# Shaping a nanobody against human spectrin beta chain, non-erythrocytic 5

Target sequence, from SPTBN5: TPTMEGSLEFKQHLLPGGRQPSSSSWDSCRGNLQGSSLSLFLDERMAAEKVASIALLDLTGARCERLRGRHGRKHTFSLRLTSGAEILFAAPSEEQAESWWRALGSTAA

Starting nanobody (VHH): DVQLVESGGGLVQPGGSLRLSCAASGRTFSSYAVGWFRQAPGKEREFIGAISWSGGSTYYAVSEKGRFTISRDNSKNTLYLQMNSLRPEDTAVYYCAAKSGYTFEYPSEYDYWGQGTLVTVSS

Predicted complex (target, then binder):
Amino acid sequence: TPTMEGSLEFKQHLLPGGRQPSSSSWDSCRGNLQGSSLSLFLDERMAAEKVASIALLDLTGARCERLRGRHGRKHTFSLRLTSGAEILFAAPSEEQAESWWRALGSTAA
Amino acid sequence: DVQLVESGGGLVQPGGSLRLSCAASGRTFSSYAVGWFRQAPGKEREFIGAISWSGGSTYYAVSEKGRFTISRDNSKNTLYLQMNSLRPEDTAVYYCAAKSGYTFEYPSEYDYWGQGTLVTVSS
């Protein structure tokens, strides 16, 4: 089972049901992938304590796609959940974006 | 881990404005997305809007487009709802709520709720 963690920025592109948010911008977080779950935390301390995650995403049936620097960031990928929600992520480097994409794709498949 | 207290409700005439506050104690708002809901007598709890923990993203119910504004001040652990152009159908108990998940529109997704503050819009 893949395990991965690291700094990310993320942005909610679509809400559940595929609806557009009224406004949306990039926020910073610390991501933690364990099993089929991706947890997002405010920072490294919250991630280490594993409490009060700002998001817990079930990756079962999800689709992950590499993006080409859309939405004002360069090293991006998207995660489309079965609920219809879509979250965009940006990693600090292309290497890290590729690593996240590979890890998320193998978990979601 | 967080307690929420709404304030600022009261009686207001149609066309008026009112600003509601939601104060947090315990854990800070910095870890949570926070939303506003309302419930009129005999109706289900209705989503008004939500704001991300950083304040960088906001979401409003389509029916409230343009009249309500949500903001937050994390240094004061306070969430605000500015309501303008109030109508009698806005009469309800208004609640703030906080959650650690990323979806905002459903009451079942919120872990912490305030006790509510009554807003009455009447002549």
């Amino acid at each position: 089972t893949p395990t991965m963690e690291g700094s990310l920025e993320f942005k909610q592109h679509l809400l559940p049901g595929g609806r557009q948010p009224s406004s949306s911008s990039w926020d910073s977080c610390r991501g933690n992938l364990q099993g089929s779950s991706l947890s997002l935390f405010l920072d490294e301390r919250m991630a280490a304590e594993k409490v009060a995650s700002i998001a817990l995403l079930d990756l079962t049936g999800a689709r992950c796609e590499r993006l080409r620097g859309r939405h004002g960031r360069k090293h991006t990928f998207s995660l489309r959940l079965t609920s219809g929600a879509e979250i965009l992520f940006a990693a600090p480097s292309e290497e890290q974006a590729e690593s996240w994409w590979r890890a998320l794709g193998s978990t979601a498949a | 881990d967080v307690q929420l207290v709404e304030s600022g409700g009261g009686l207001v005439q149609p066309g008026g404005s009112l600003r509601l506050s939601c104060a947090a104690s315990g854990r800070t708002f910095s870890s949570y997305a926070v939303g506003w809901f309302r419930q009129a007598p005999g109706k289900e709890r209705e989503f008004i809007g939500a704001i991300s923990w950083s304040g960088g993203s906001t979401y409003y119910a389509v029916s409230e487009k343009g009249r309500f504004t949500i903001s937050r001040d994390n240094s004061k652990n306070t969430l605000y709802l500015q309501m303008n152009s109030l109508r009698p159908e806005d009469t309800a108990v208004y609640y703030c709520a906080a959650k650690s998940g990323y979806t905002f529109e459903y009451p079942s997704e919120y872990d912490y709720w305030g006790q509510g503050t009554l807003v009455t819009v009447s002549s």

The site combines target strand residues, including Phe10, Gln12, Asp27 and Ile54, with a loop running from Leu15 to Ser25. Numbering is sequential along each chain and follows no antibody scheme. All structures and outcomes here are computed, and none has been checked by experiment. Each step makes swaps in the parent, the best design so far.

## The binder's three CDR loops

What do S52R, Y106L and S108T do for the starting design?

By the model, binding is no more likely than before. Neither the start nor this CDR2 and CDR3 variant can be placed reliably on the target, so there are no contacts to compare. The parent stays.

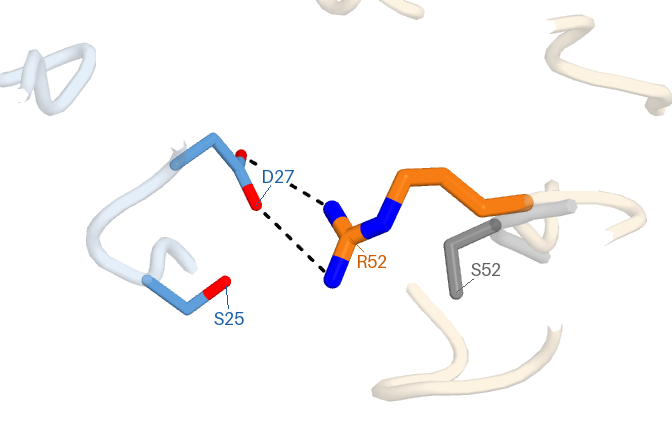
S52R near target Ser25 and Asp27, with the old binder overlaid on the new pose, the old side chain gray, the new one orange and target residues blue. Dashes in these pictures mark polar contacts in a single prediction; the text follows the consensus of the predictions, so the two can differ.

What if Y106L and S108T come with S31Y in CDR1?

The predicted prospects are just as poor. With a large aromatic ring replacing the small serine, the binder's placement remains uncertain, and the swaps are dropped.

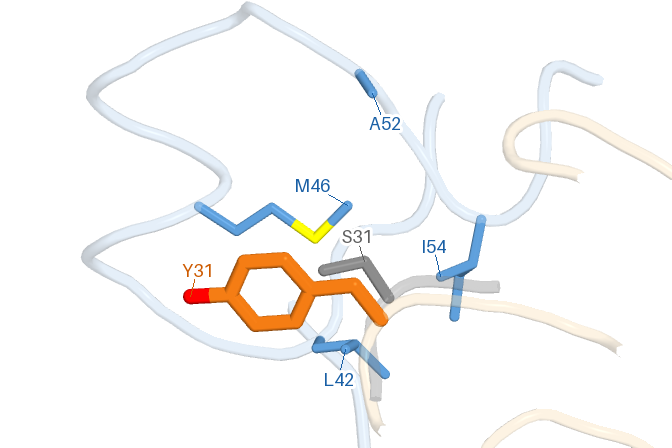
S31Y beside target Leu42, Met46, Ala52 and Ile54.

How do R27Q, S31V and F104W fare?

Expected affinity does not improve. CDR1 loses a charge and a hydroxyl while CDR3 gains a larger ring, yet no dependable binding arrangement emerges. The start remains the parent.

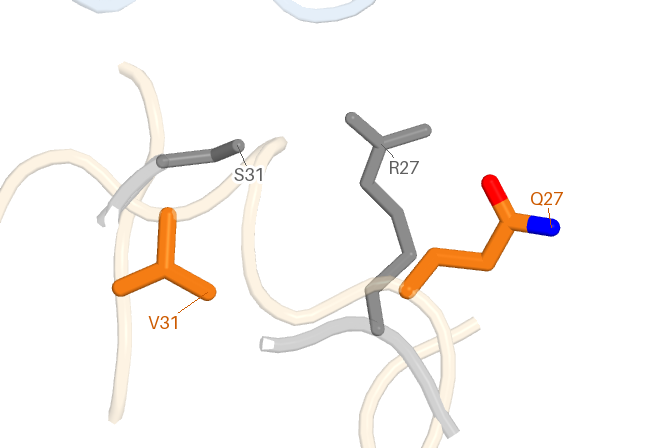
S31V and R27Q, with the old binder overlaid on the new pose and no target residue near enough to draw.

What happens when F104W is paired with S54R in CDR2?

The model finds this design as unlikely to bind as the parent. It offers a long, positively charged side chain, but its position is too doubtful to assign contacts, and it is set aside.

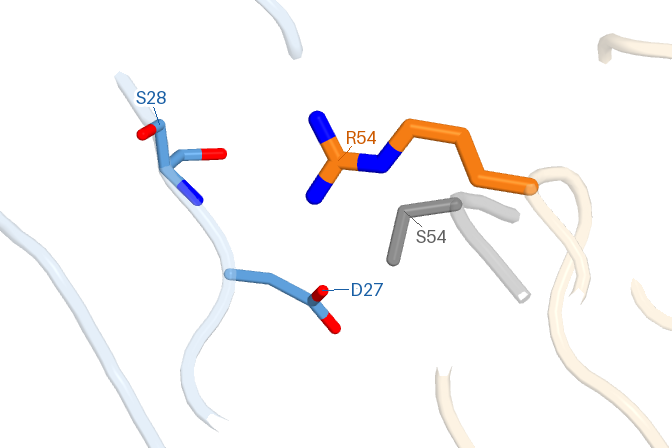
S54R near target Asp27 and Ser28.

And Y102F together with F104W?

Predicted binding is equally poor, although this design does become the parent. Binder position 102 loses its hydroxyl and position 104 gains an indole, still without a trustworthy placement. Both swaps are carried forward.

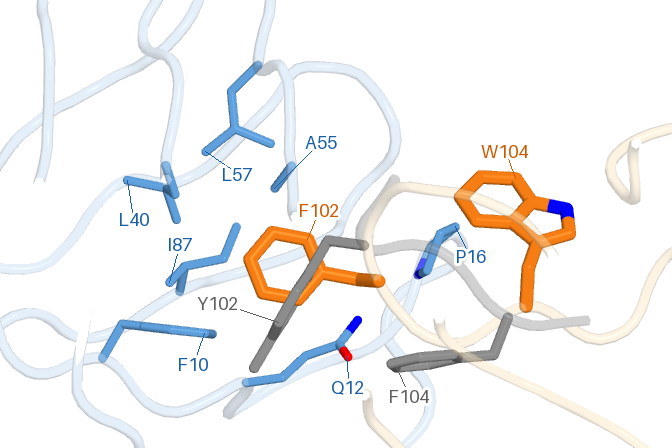
Y102F and F104W among target Phe10, Gln12, Pro16, Leu40, Ala55, Leu57 and Ile87.

## CDR2 and CDR3

Do S52P and S54N change the picture?

They leave the modelled chance of binding just as low. Proline restricts the CDR2 backbone and asparagine adds a neutral amide, but how the binder meets the target stays unresolved. Neither is kept.

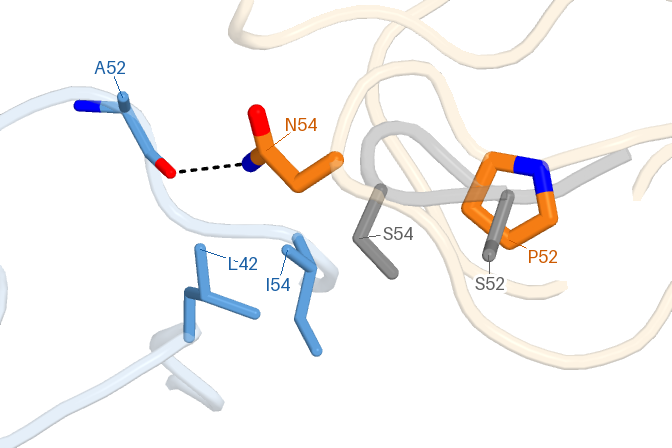
S54N and S52P near target Leu42, Ala52 and Ile54, with the old binder overlaid on the new pose.

What comes of S54R, Y106L and S108T on this parent?

The design is far more likely to bind, by the model, and becomes the parent. The complex is now well defined. Binder Arg54 forms a salt bridge with target Asp27, lies against Asp27 and Leu42, and hydrogen bonds to the backbone of Ser28 and Leu42. Arginine suits such a spot because its charged tip can engage a carboxylate and backbone carbonyls together. Binder Leu106 and Thr108 make no consistent target contact.

Arg54 cannot take sole credit, since S54R with F104W did not help earlier. Neither did the earlier designs carrying Y106L and S108T, so the gain seems to need a combination, perhaps including Phe102.

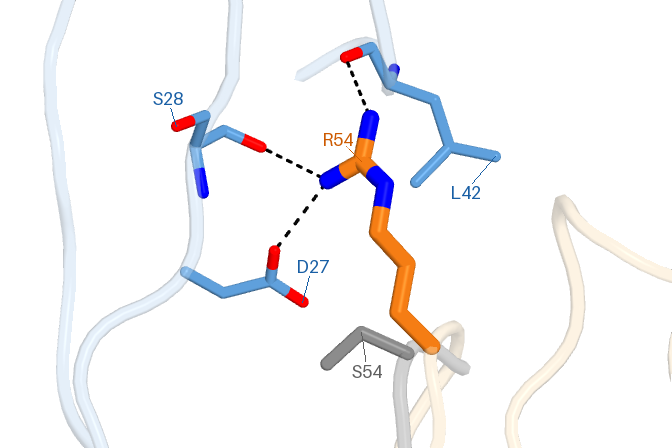
S54R with target Asp27, Ser28 and Leu42.

How does the interface respond to S57M and W104F?

The pair is expected to reduce affinity and is dropped. Binder Ser57 hydrogen bonds to target Ser24 and the Ser25 backbone, whereas Met57 rests against Gln12, Leu15 and Pro21. Binder Trp104 touches and hydrogen bonds to target Gln12, while Phe104, lacking the indole NH, sits against Pro16.

Nearby, binder Gly56 and Tyr59 gain hydrogen bonds, but Thr58 loses a backbone bond to target Ser23 and binder Val62 leaves target Arg19. The lost polar contacts may explain the decline, though neither swap is isolated.

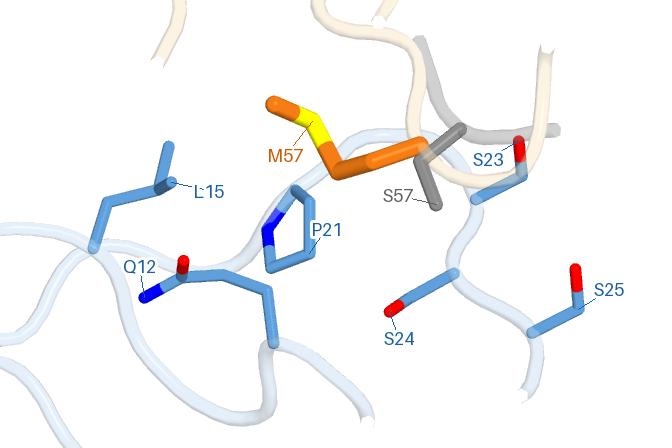
S57M among target Gln12, Leu15, Pro21, Ser23, Ser24 and Ser25.

What if W104F comes with T103P?

Binding becomes less likely in the model, so the parent stands. Binder Thr103 only grazes target Pro16, and Pro103 only grazes Gln12 and Leu15. Phe104 again trades the hydrogen bond with target Gln12 for contact with Pro16. Binder Phe102 loses target Leu40, and binder Ser57 loses its bond to target Ser25, although binder Trp53 and Gly56 gain hydrogen bonds. Both steps with W104F fall short, which suggests that the tryptophan matters.

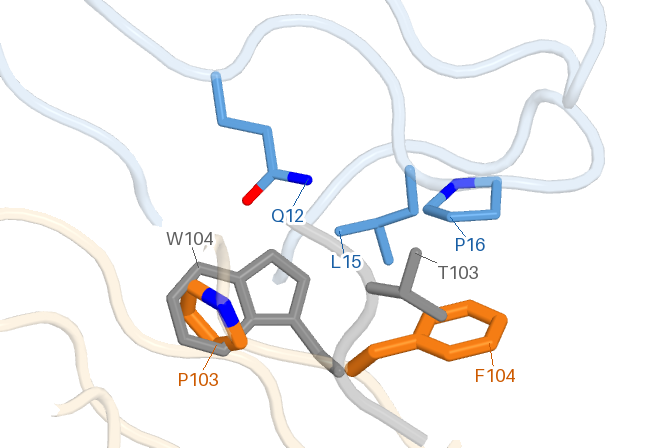
W104F and T103P beside target Gln12, Leu15 and Pro16.

## Around target Ile54 and the CDR1 edge

What is the effect of A50G and S100T?

They are expected to enhance affinity greatly, and both pass into the parent. The contacts do not explain so large a gain. Binder position 50 has no stable target contact either way, Thr100 leans on target Ile54 as Ser100 does, and binder Ser57 loses its hydrogen bond to target Ser24. Threonine's extra methyl may fit Ile54 better or steady CDR3, and glycine may make room within the binder.

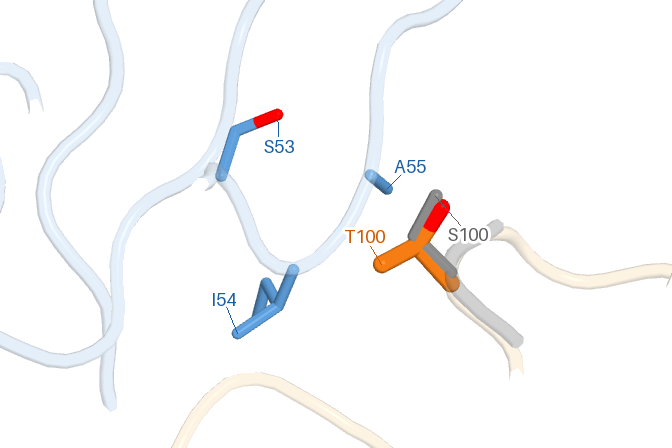
S100T next to target Ser53, Ile54 and Ala55.

Where do T28I, S30R and T103N lead?

Predicted affinity stays about level, and the parent is retained. Binder Thr28 contacts target Ala52, whereas Ile28 contacts Val51. Binder Ser30 just brushes target Leu42 and Met46, while Arg30 lies against Leu42 and forms a salt bridge with Asp43. Binder position 103 meets target Pro16 either way. The new charge pair may only repay the cost of displacing water and ordering a flexible side chain.

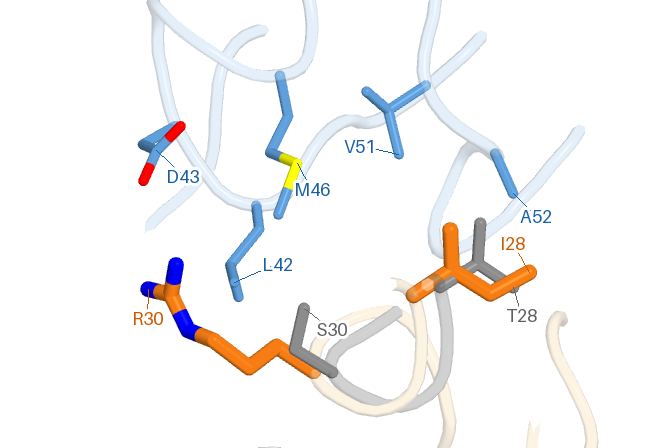
S30R and T28I near target Leu42, Asp43, Met46, Val51 and Ala52.

How does S30R do alongside S57T?

This design is about as likely to bind as the parent, by the model, and is not adopted. Binder Arg30 again reaches target Leu42 and Asp43, but also comes near the positive Arg45, which may offset the attraction. Binder Thr57 exchanges serine's bond to the target Ser25 backbone for a bond to Ser24 and contact with Pro21. Neighbouring contacts are both gained and lost, apparently with little net effect.

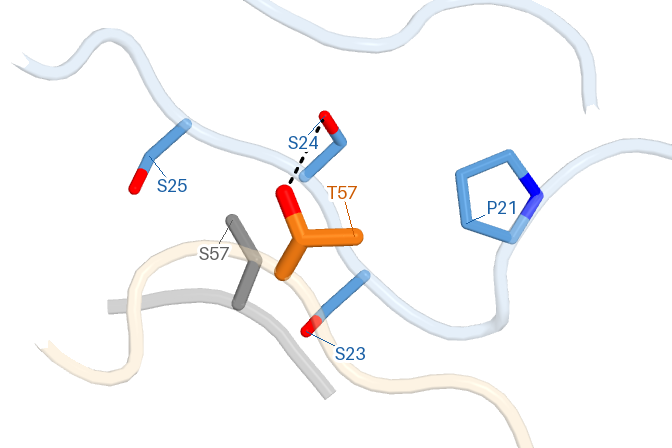
S57T beside target Pro21, Ser23, Ser24 and Ser25.

What follows from G50A, S52M and T100S?

A large loss of affinity is predicted, and the swaps are discarded. Binder Ala50, like glycine, makes no lasting target contact. Met52 skims target Phe10 and Ile54, where Ser52 has no regular contact, and binder Trp53 loses its packing against those same residues. Binder Ser100 bonds to the target Ser53 backbone instead of resting on Ile54.

New polar contacts from binder Arg27, Arg54 and Gly55 do not make up the difference. Methionine may crowd Trp53 off its hydrophobic patch, but this step also undoes A50G and S100T, which could itself account for the loss.

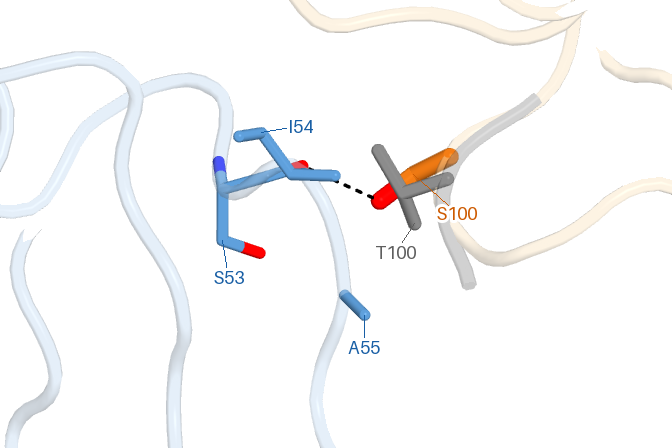
T100S with target Ser53, Ile54 and Ala55.

What about T100S with V34M?

The model makes binding slightly less likely, so the parent holds. Binder position 34 has no persistent target contact as either residue, and Ser100 still touches target Ile54. Binder Ser31, however, loses its packing and hydrogen bond with target Ala52, perhaps because the longer methionine shifts CDR1. The small loss suggests that T100S alone does not explain the previous step's large one.

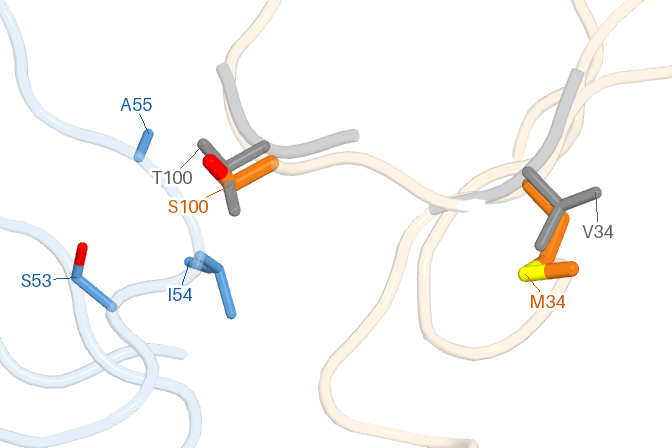
T100S and V34M, shown with target Ser53, Ile54 and Ala55.

## The whole interface

The best design overall is: DVQLVESGGGLVQPGGSLRLSCAASGRTFSSYAVGWFRQAPGKEREFIGGISWRGGSTYYAVSEKGRFTISRDNSKNTLYLQMNSLRPEDTAVYYCAAKTGFTWELPTEYDYWGQGTLVTVSS

It carries A50G, S54R, S100T, Y102F, F104W, Y106L and S108T. Its interface is confidently predicted, and by the model it is far more likely to bind than the start.

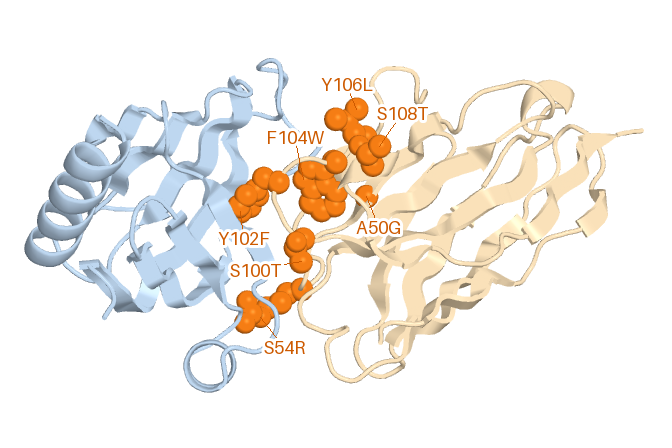
The final complex, with the target pale blue, the binder pale orange and side chains that differ from the start as orange spheres.

What does this target want from a binder?

The predictions favor an interface carried by CDR2 and CDR3. Aromatic side chains cover the hydrophobic strands: binder Trp53 meets target Phe10 and Ile54, and binder Phe102 nestles among target Phe10, Leu40, Ala55, Leu57 and Ile87. Around them, binder Arg54 pairs with target Asp27, binder Glu105 pairs with target Arg19, and binder Trp104 hydrogen bonds to target Gln12. The binder's small Gly56, Ser57 and Thr58 hydrogen bond along the target's serine-rich loop.

The predictions also favor binder Gly50 and Thr100 as a pair. They argue against phenylalanine at binder position 104, methionine at 52 or 57, proline at 103 and, more weakly, methionine at 34, although each of these swaps appears only alongside others. Designs with an added salt bridge from binder position 30 show no clear predicted benefit.